The target was inactive tyrosine-protein kinase 7 from Araneoidea.

Target sequence: MKYLVAIFCLILLVKADQDSLFFSPQPEDVTAMEGFPAELKCGASEKENVTIYWTLDGQRVENDTRRYMGGSNLLISRVSLLYDIGEFKCVATNVTSGRSIVSRGAQINILCE

Starting minibinder sequence: LELIKKMLRTLRKNYVALEKMEKSSSSSGGSKKIKKMMKMLMRIAEILKYMYQFYYKLEQQNN

Modelled complex:
């Protein structure tokens, strides 16, 4: 009796976890002026055991004082045409399963005035 | 406009590669040559930025 309940609970937990890793939200294009702040939003459906990083044109974006992560979002304190032009994607990895997913691409529509 | 964006992305890639080479250089002579190339790329980037601004405004006018 006790073992059947435990096995049933484990099956439910495994089944509930199988399709849980996706982006919510997916990153969207944003518009920002050069020299002003911008934020690219990305979230994983799972919060625990998931790591997120961003890429720009396939190159990992490193955290610094200008471009850094706020949670799962990419924050840019001052948009630069040269350094922020291109296609951003976020990459979520479940560290337990090793599964990785890659978001849609998002661009910053950079305004210059 | 899309061509200018591609040129800027390529220029950034080259600039970052040169910056990496400069940091790994043990020779001050080699470092000076790399720094000159990086300065030239920055001048080209300013021209491309100007062209981007011009064509961006032109597209806004034509809707």
């Amino acid at each position: 009796m006790k073992y059947l309940v435990a096995i049933f609970c484990l099956i439910l937990l495994v089944k509930a976890d199988q399709d849980s890793l996706f982006f919510s939200p997916q990153p969207e294009d944003v518009t920002a002026m050069e020299g002003f702040p911008a934020e690219l939003k990305c979230g994983a459906s799972e919060k625990e055991n998931v790591t997120i990083y961003w890429t720009l044109d396939g190159q990992r974006v490193e955290n610094d004082t200008r471009r850094y992560m706020g949670g799962s979002n990419l924050l840019i304190s001052r948009v630069s045409l040269l350094y922020d032009i291109g296609e951003f994607k976020c990459v979520a990895t479940n560290v337990t399963s090793g599964r990785s997913i890659v978001s849609r691409g998002a661009q910053i529509n950079i305004l210059c005035e | 406009l899309e061509l200018i964006k591609k040129m800027l992305r390529t220029l950034r890639k080259n600039y970052v590669a040169l910056e990496k080479m400069e940091k790994s250089s043990s020779s001050s002579g080699g470092s000076k040559k790399i720094k000159k190339m990086m300065k030239m790329l920055m001048r080209i980037a300013e021209i491309l930025k100007y062209m981007y601004q011009f064509y961006y405004k032109l597209e806004q006018q034509n809707n």

Every structure and binding outcome described here came from computation rather than experiment.

The first variant combined M38K+Y56F in the binder's second helix, where Met38 had no steady target contact and Tyr56 packed against the target's Leu111. The target was predicted to be bound about as well as by the parent, the starting design, which was kept. Lys38 made no lasting contact and Phe56 still rested on Leu111, suggesting that the tyrosine hydroxyl added little.

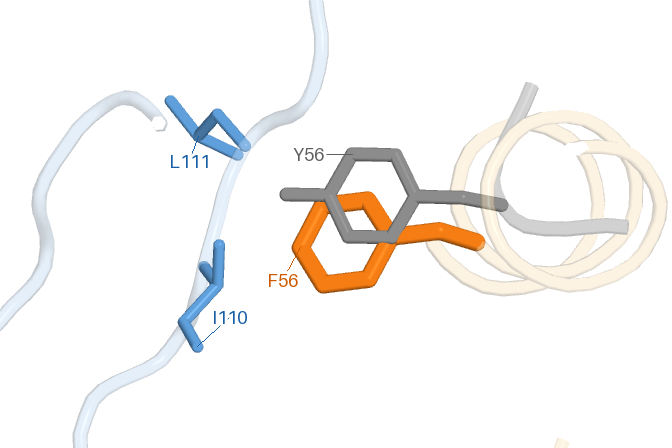
Y56F beside the target's Ile110 and Leu111, with the old side chain gray, the new one orange and target residues blue. The close-ups each come from a single predicted structure, whose polar contacts are dashed; the description keeps to bonds found in a majority of the models.

Y56K replaced the same tyrosine on Leu111 with a flexible, charged side chain. This variant behaved as an improved binder in the model and became the parent. Lys56 traded the packing for a hydrogen bond to Asn109 on the same target strand. Either that bond or the removal of a bulky ring may have helped.

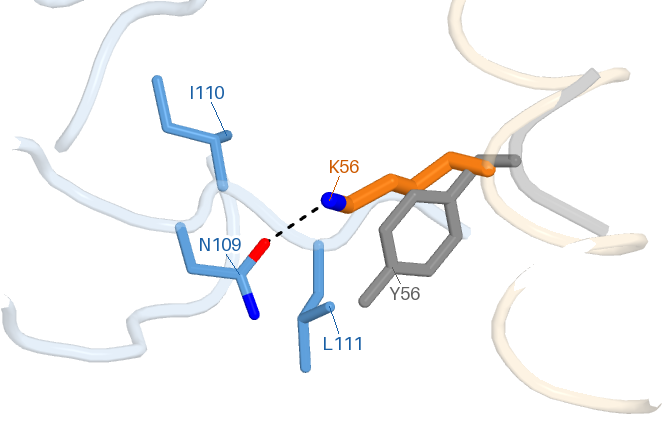
Y56K with the target's Asn109, Ile110 and Leu111.

K5I+K56R changed Lys5, which lay against the target's Ile85 from the first helix, and Lys56, the partner of Asn109. Carrying both, the binder was probably weaker than the parent, and the pair was dropped. Ile5 still touched Ile85, but Arg56 packed on Leu111 without the hydrogen bond, and the binder's Arg12 lost its packing on Ile85. Either substitution could have been responsible.

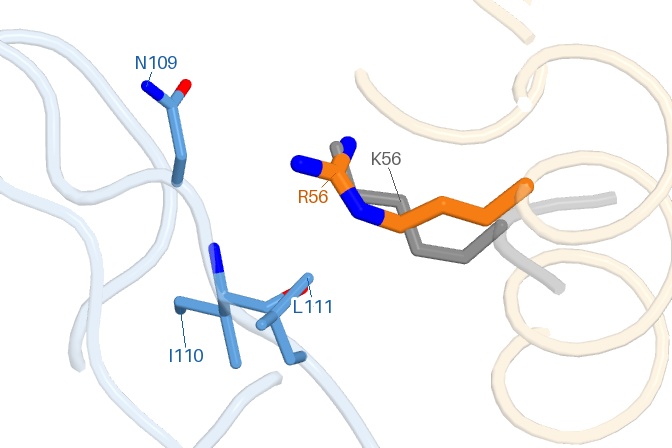
K56R near the target's Asn109, Ile110 and Leu111.

K49N+Q53M altered two second-helix residues, Lys49 against the target's Leu81 and Gln53 against its Cys112. The modelled binder held the target far less firmly, and the parent stayed. No reliable pose emerged. Asparagine may have been too short to cover Leu81, although its effect could not be separated from the methionine's.

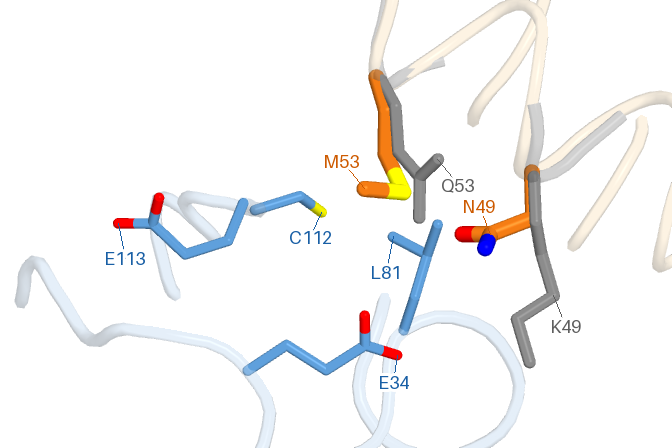
K49N+Q53M laid onto the parent's pose, with the target's Glu34, Leu81 and Cys112.

L8I+R9L lay in the first helix. Leu8 packed on the target's Leu81 and Ile85, while Arg9 formed a salt bridge with Asp57 and leaned on Ile85 and Gly86. Predicted engagement was severely impaired, and the variant was discarded. Its position on the target was uncertain. Leucine cannot form a salt bridge, and isoleucine branches closer to the backbone than leucine, so lost charge pairing or a poorer fit could have been the cause.

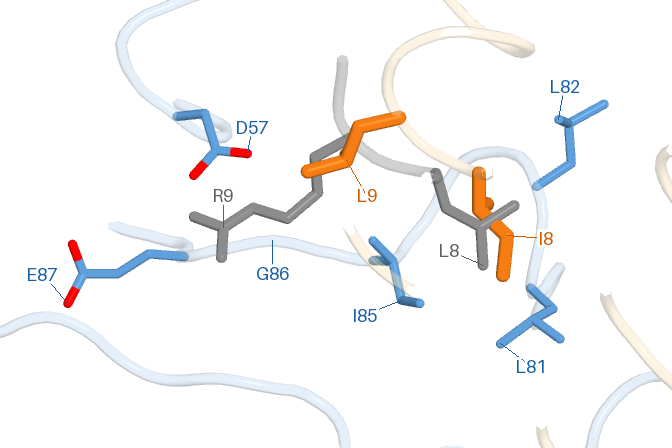
L8I+R9L with the target's Asp57, Leu81, Ile85 and Gly86.

In Y52F+K57A, the binder's Tyr52 had packed on the target's Leu81 and Cys112 and hydrogen-bonded to the backbone of Ile110, whereas its Lys57 only grazed Glu113. Computed engagement waned sharply, so the parent was retained. The model could not place this variant with confidence. Loss of the hydrogen-bonding hydroxyl was a plausible cause, though Y52F was never tested alone.

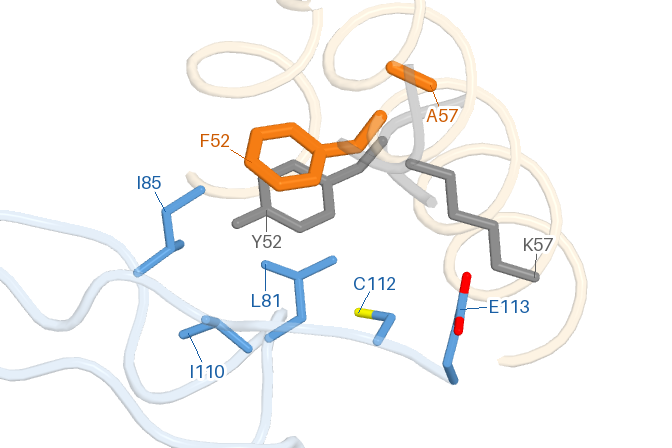
Y52F+K57A with the target's Leu81, Ile110, Cys112 and Glu113.

K49R kept the positive charge at a position where the parent's lysine packed on the target's Leu81. Following this substitution, the target was expected to be bound better, and the variant became the parent. Arg49 retained Leu81 and also packed against Glu34, forming a salt bridge that Lys49 had shown in the starting design but not in the parent. Arginine's longer reach and broad charged end probably served both neighbours more easily.

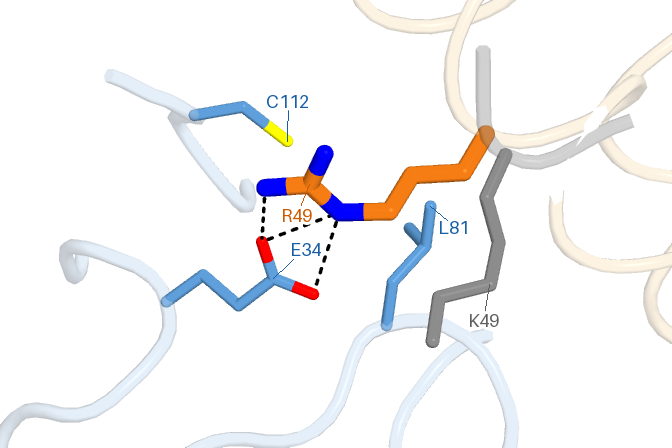
K49R with the target's Glu34, Leu81 and Cys112.

L8S+K56Y replaced Leu8, which sat on the target's Leu81 and Ile85, and Lys56, which now contacted both Asn109 and Leu111. The variant behaved as a badly compromised binder in the prediction and was set aside. It had no dependable pose. Since the starting design had tolerated Tyr56, suspicion fell more on the small, polar Ser8, which would leave a hydrophobic patch uncovered.

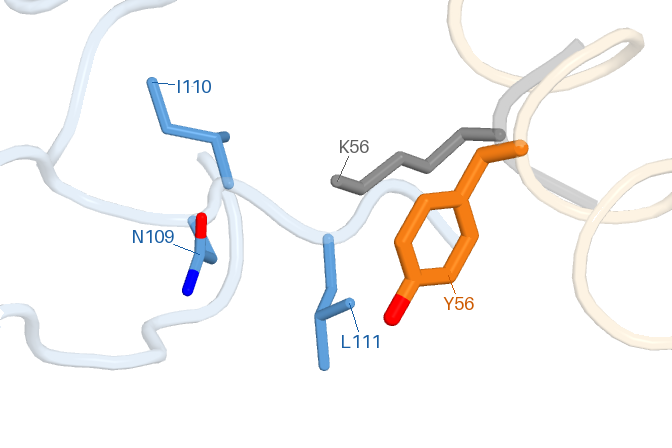
K56Y beside the target's Asn109, Ile110 and Leu111.

A45F+Q53R enlarged two second-helix residues: Ala45, which had no steady contact, and Gln53, which touched the target's Cys112. With this pair the binder was probably stronger, and it took over as parent. Phe45 packed on Leu81 and Leu82, while Arg53 stayed on Cys112.

Contacts also shifted along the first helix. The binder's Tyr15 gained packing on Leu82, Val16 packed on Tyr83, and Glu19 hydrogen-bonded to Tyr83. Meanwhile Lys5 left Ile85, Leu11 left Leu82, and Arg12 lost its bond to the Leu82 backbone. The new ring may have filled a hydrophobic gap and reseated the binder, though Arg53 could also have contributed.

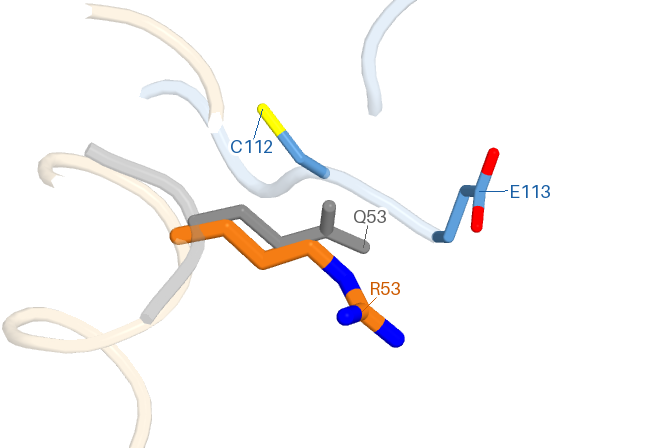
Q53R with the target's Cys112 and Glu113.

K39R+K56V changed Lys39, which had no lasting target contact, and Lys56, which hydrogen-bonded to the target's Asn109. The binder was computed to hold the target more firmly, and both substitutions were carried forward. Arg39 formed no steady contact, and Val56 only brushed Ile110 and Leu111, so the contacts did not explain the gain. The Asn109 bond was evidently dispensable in this background.

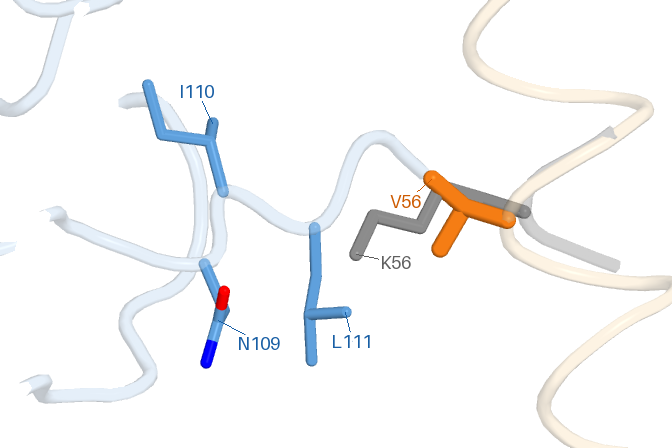
K56V with the target's Asn109, Ile110 and Leu111.

F45N put a small polar side chain in place of the ring covering the target's Leu81 and Leu82. Engagement was predicted to be impaired, and Phe45 was kept. Asn45 barely reached Leu82 and no longer met Leu81. This single substitution supported the inference that hydrophobic bulk was useful here.

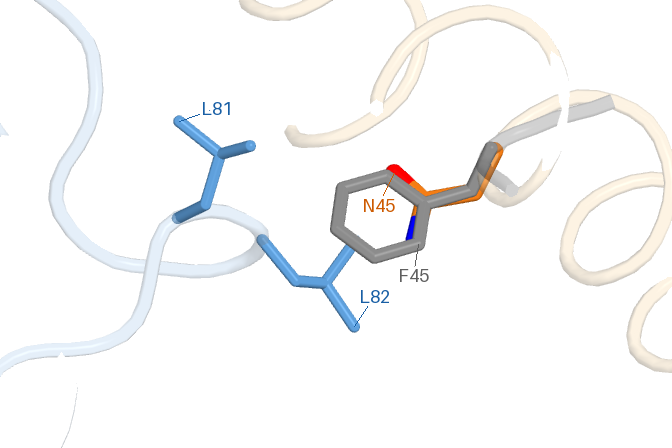
F45N with the target's Leu81 and Leu82.

S28G removed the side chain of Ser28, which had no steady contact with the target. Modelled engagement persisted essentially unchanged, and the parent stood. Gly28 was also free of stable contacts, so the added flexibility seemed to matter little.

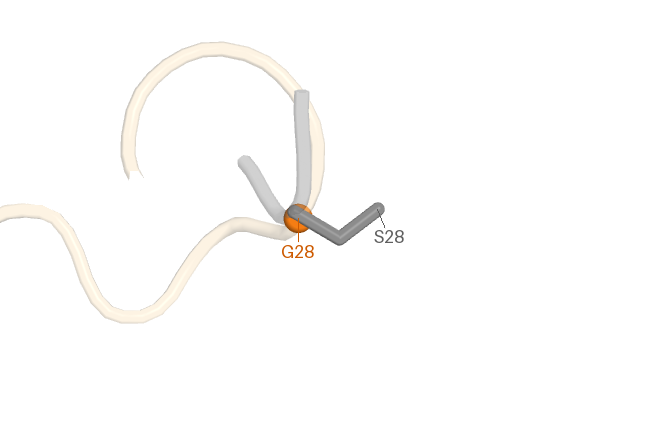
S28G, with no target residue close enough to be drawn.

R12Y replaced a well-connected first-helix residue. Arg12 packed on the target's Leu56, Leu82 and Tyr83, formed a salt bridge with Asp57 and hydrogen-bonded to the backbone of Ile85. The target was predicted to be bound far worse than by the parent, and the variant was rejected. No trustworthy pose was found. Tyrosine offers packing surface, but lacks the charge and multiple hydrogen-bond donors that probably anchored arginine among these residues.

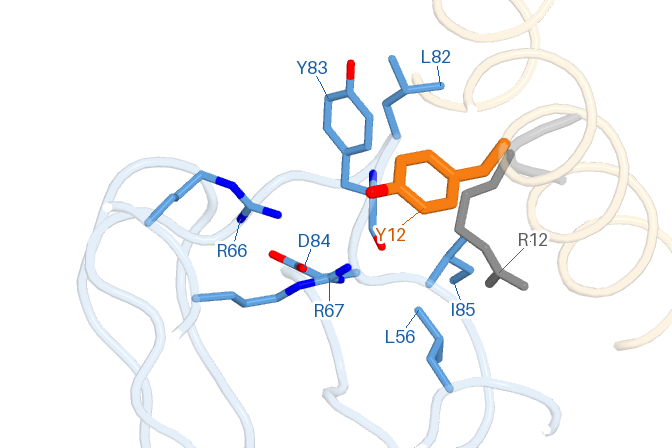
R12Y laid onto the parent's pose, with the target's Leu56, Leu82, Tyr83 and Ile85.

K23R exchanged one basic residue for another at a first-helix position without steady target contacts. The variant behaved as roughly equivalent to the parent in the model and was not adopted. Arg23 found no partner either, consistent with a position outside the interface.

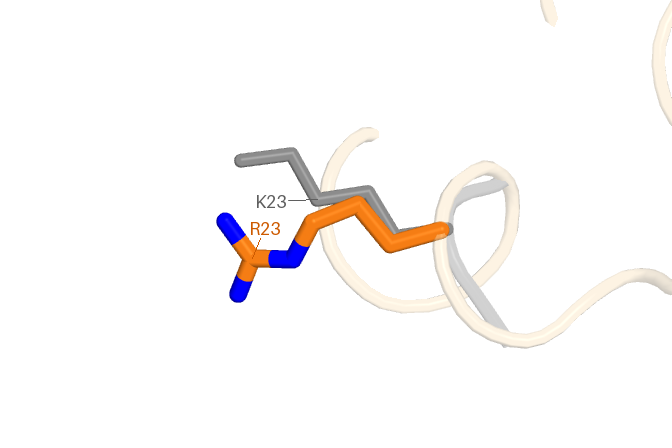
K23R, with no target residue near enough to show.

K5E+R49D reversed two charges. Lys5 by now hydrogen-bonded to the target's Gln107, while Arg49 paired with Glu34 and packed on Leu81. Carrying both acids, the binder was predicted to be much weaker, and the parent remained. Its placement was unreliable. Asp49 would likely repel Glu34 and fall short of Leu81, though Glu5 may have added to the loss.

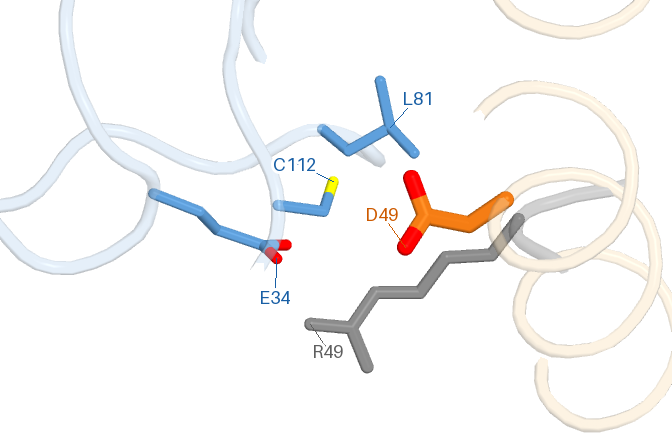
R49D laid onto the parent's pose, with the target's Glu34, Leu81 and Cys112.

L3A trimmed Leu3, near the start of the first helix and without a stable target contact. The modelled binder held the target about as firmly, so the parent was kept. Ala3 likewise made no steady contact, suggesting that binding did not depend on this side chain.

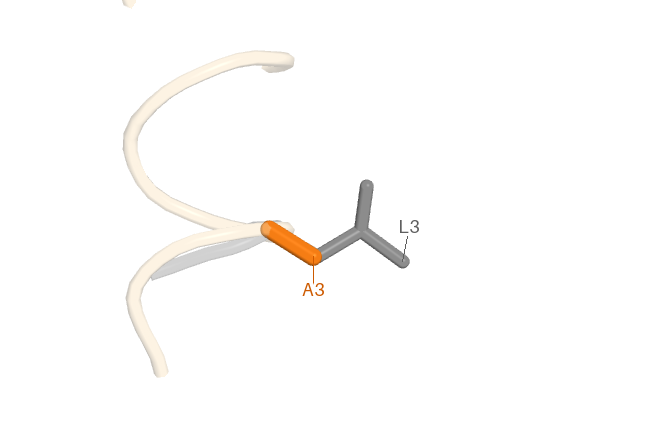
L3A, with no target residue within drawing range.

The best design overall carried K39R+A45F+K49R+Q53R+Y56V. It was predicted to bind far better than the starting design, with a confidently modelled interface.

Final sequence: LELIKKMLRTLRKNYVALEKMEKSSSSSGGSKKIKKMMRMLMRIFEILRYMYRFYVKLEQQNN

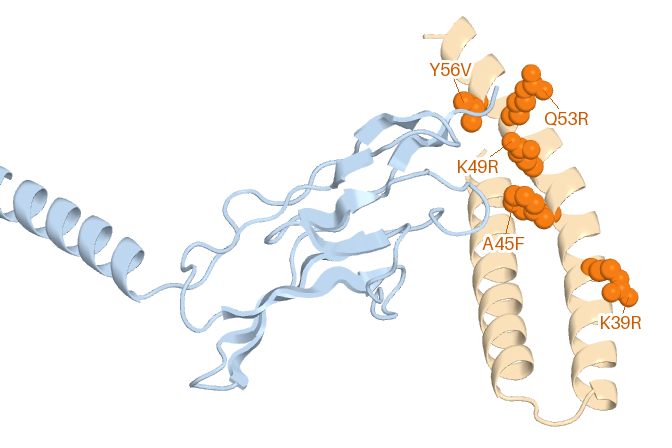
The final complex, with the target pale blue, the binder pale orange and side chains that differ from the start as orange spheres.

The predictions favored a binder that covered the target's hydrophobic loop residues Leu81, Leu82, Tyr83 and Ile85, using leucine at position 8 and a large nonpolar ring at 45, supported by Tyr15 and Val16. Around that patch they favored long basic side chains, with Arg9 and Arg12 paired to the target's Asp57 and Arg49 to its Glu34. The binder's Tyr52 supplied both packing and a bond to the Ile110 backbone, and Arg53 rested on Cys112. Position 56 did well with lysine or valine and needed no ring, while the substitutions at 3, 23 and 28 made little difference.

The changes to avoid on these predictions were tyrosine at 12 and a small polar residue at 45. Judging less certainly from paired substitutions, it also appeared risky to alter Leu8, remove the charge at 9, put a short or acidic side chain at 49, or strip the hydroxyl from Tyr52.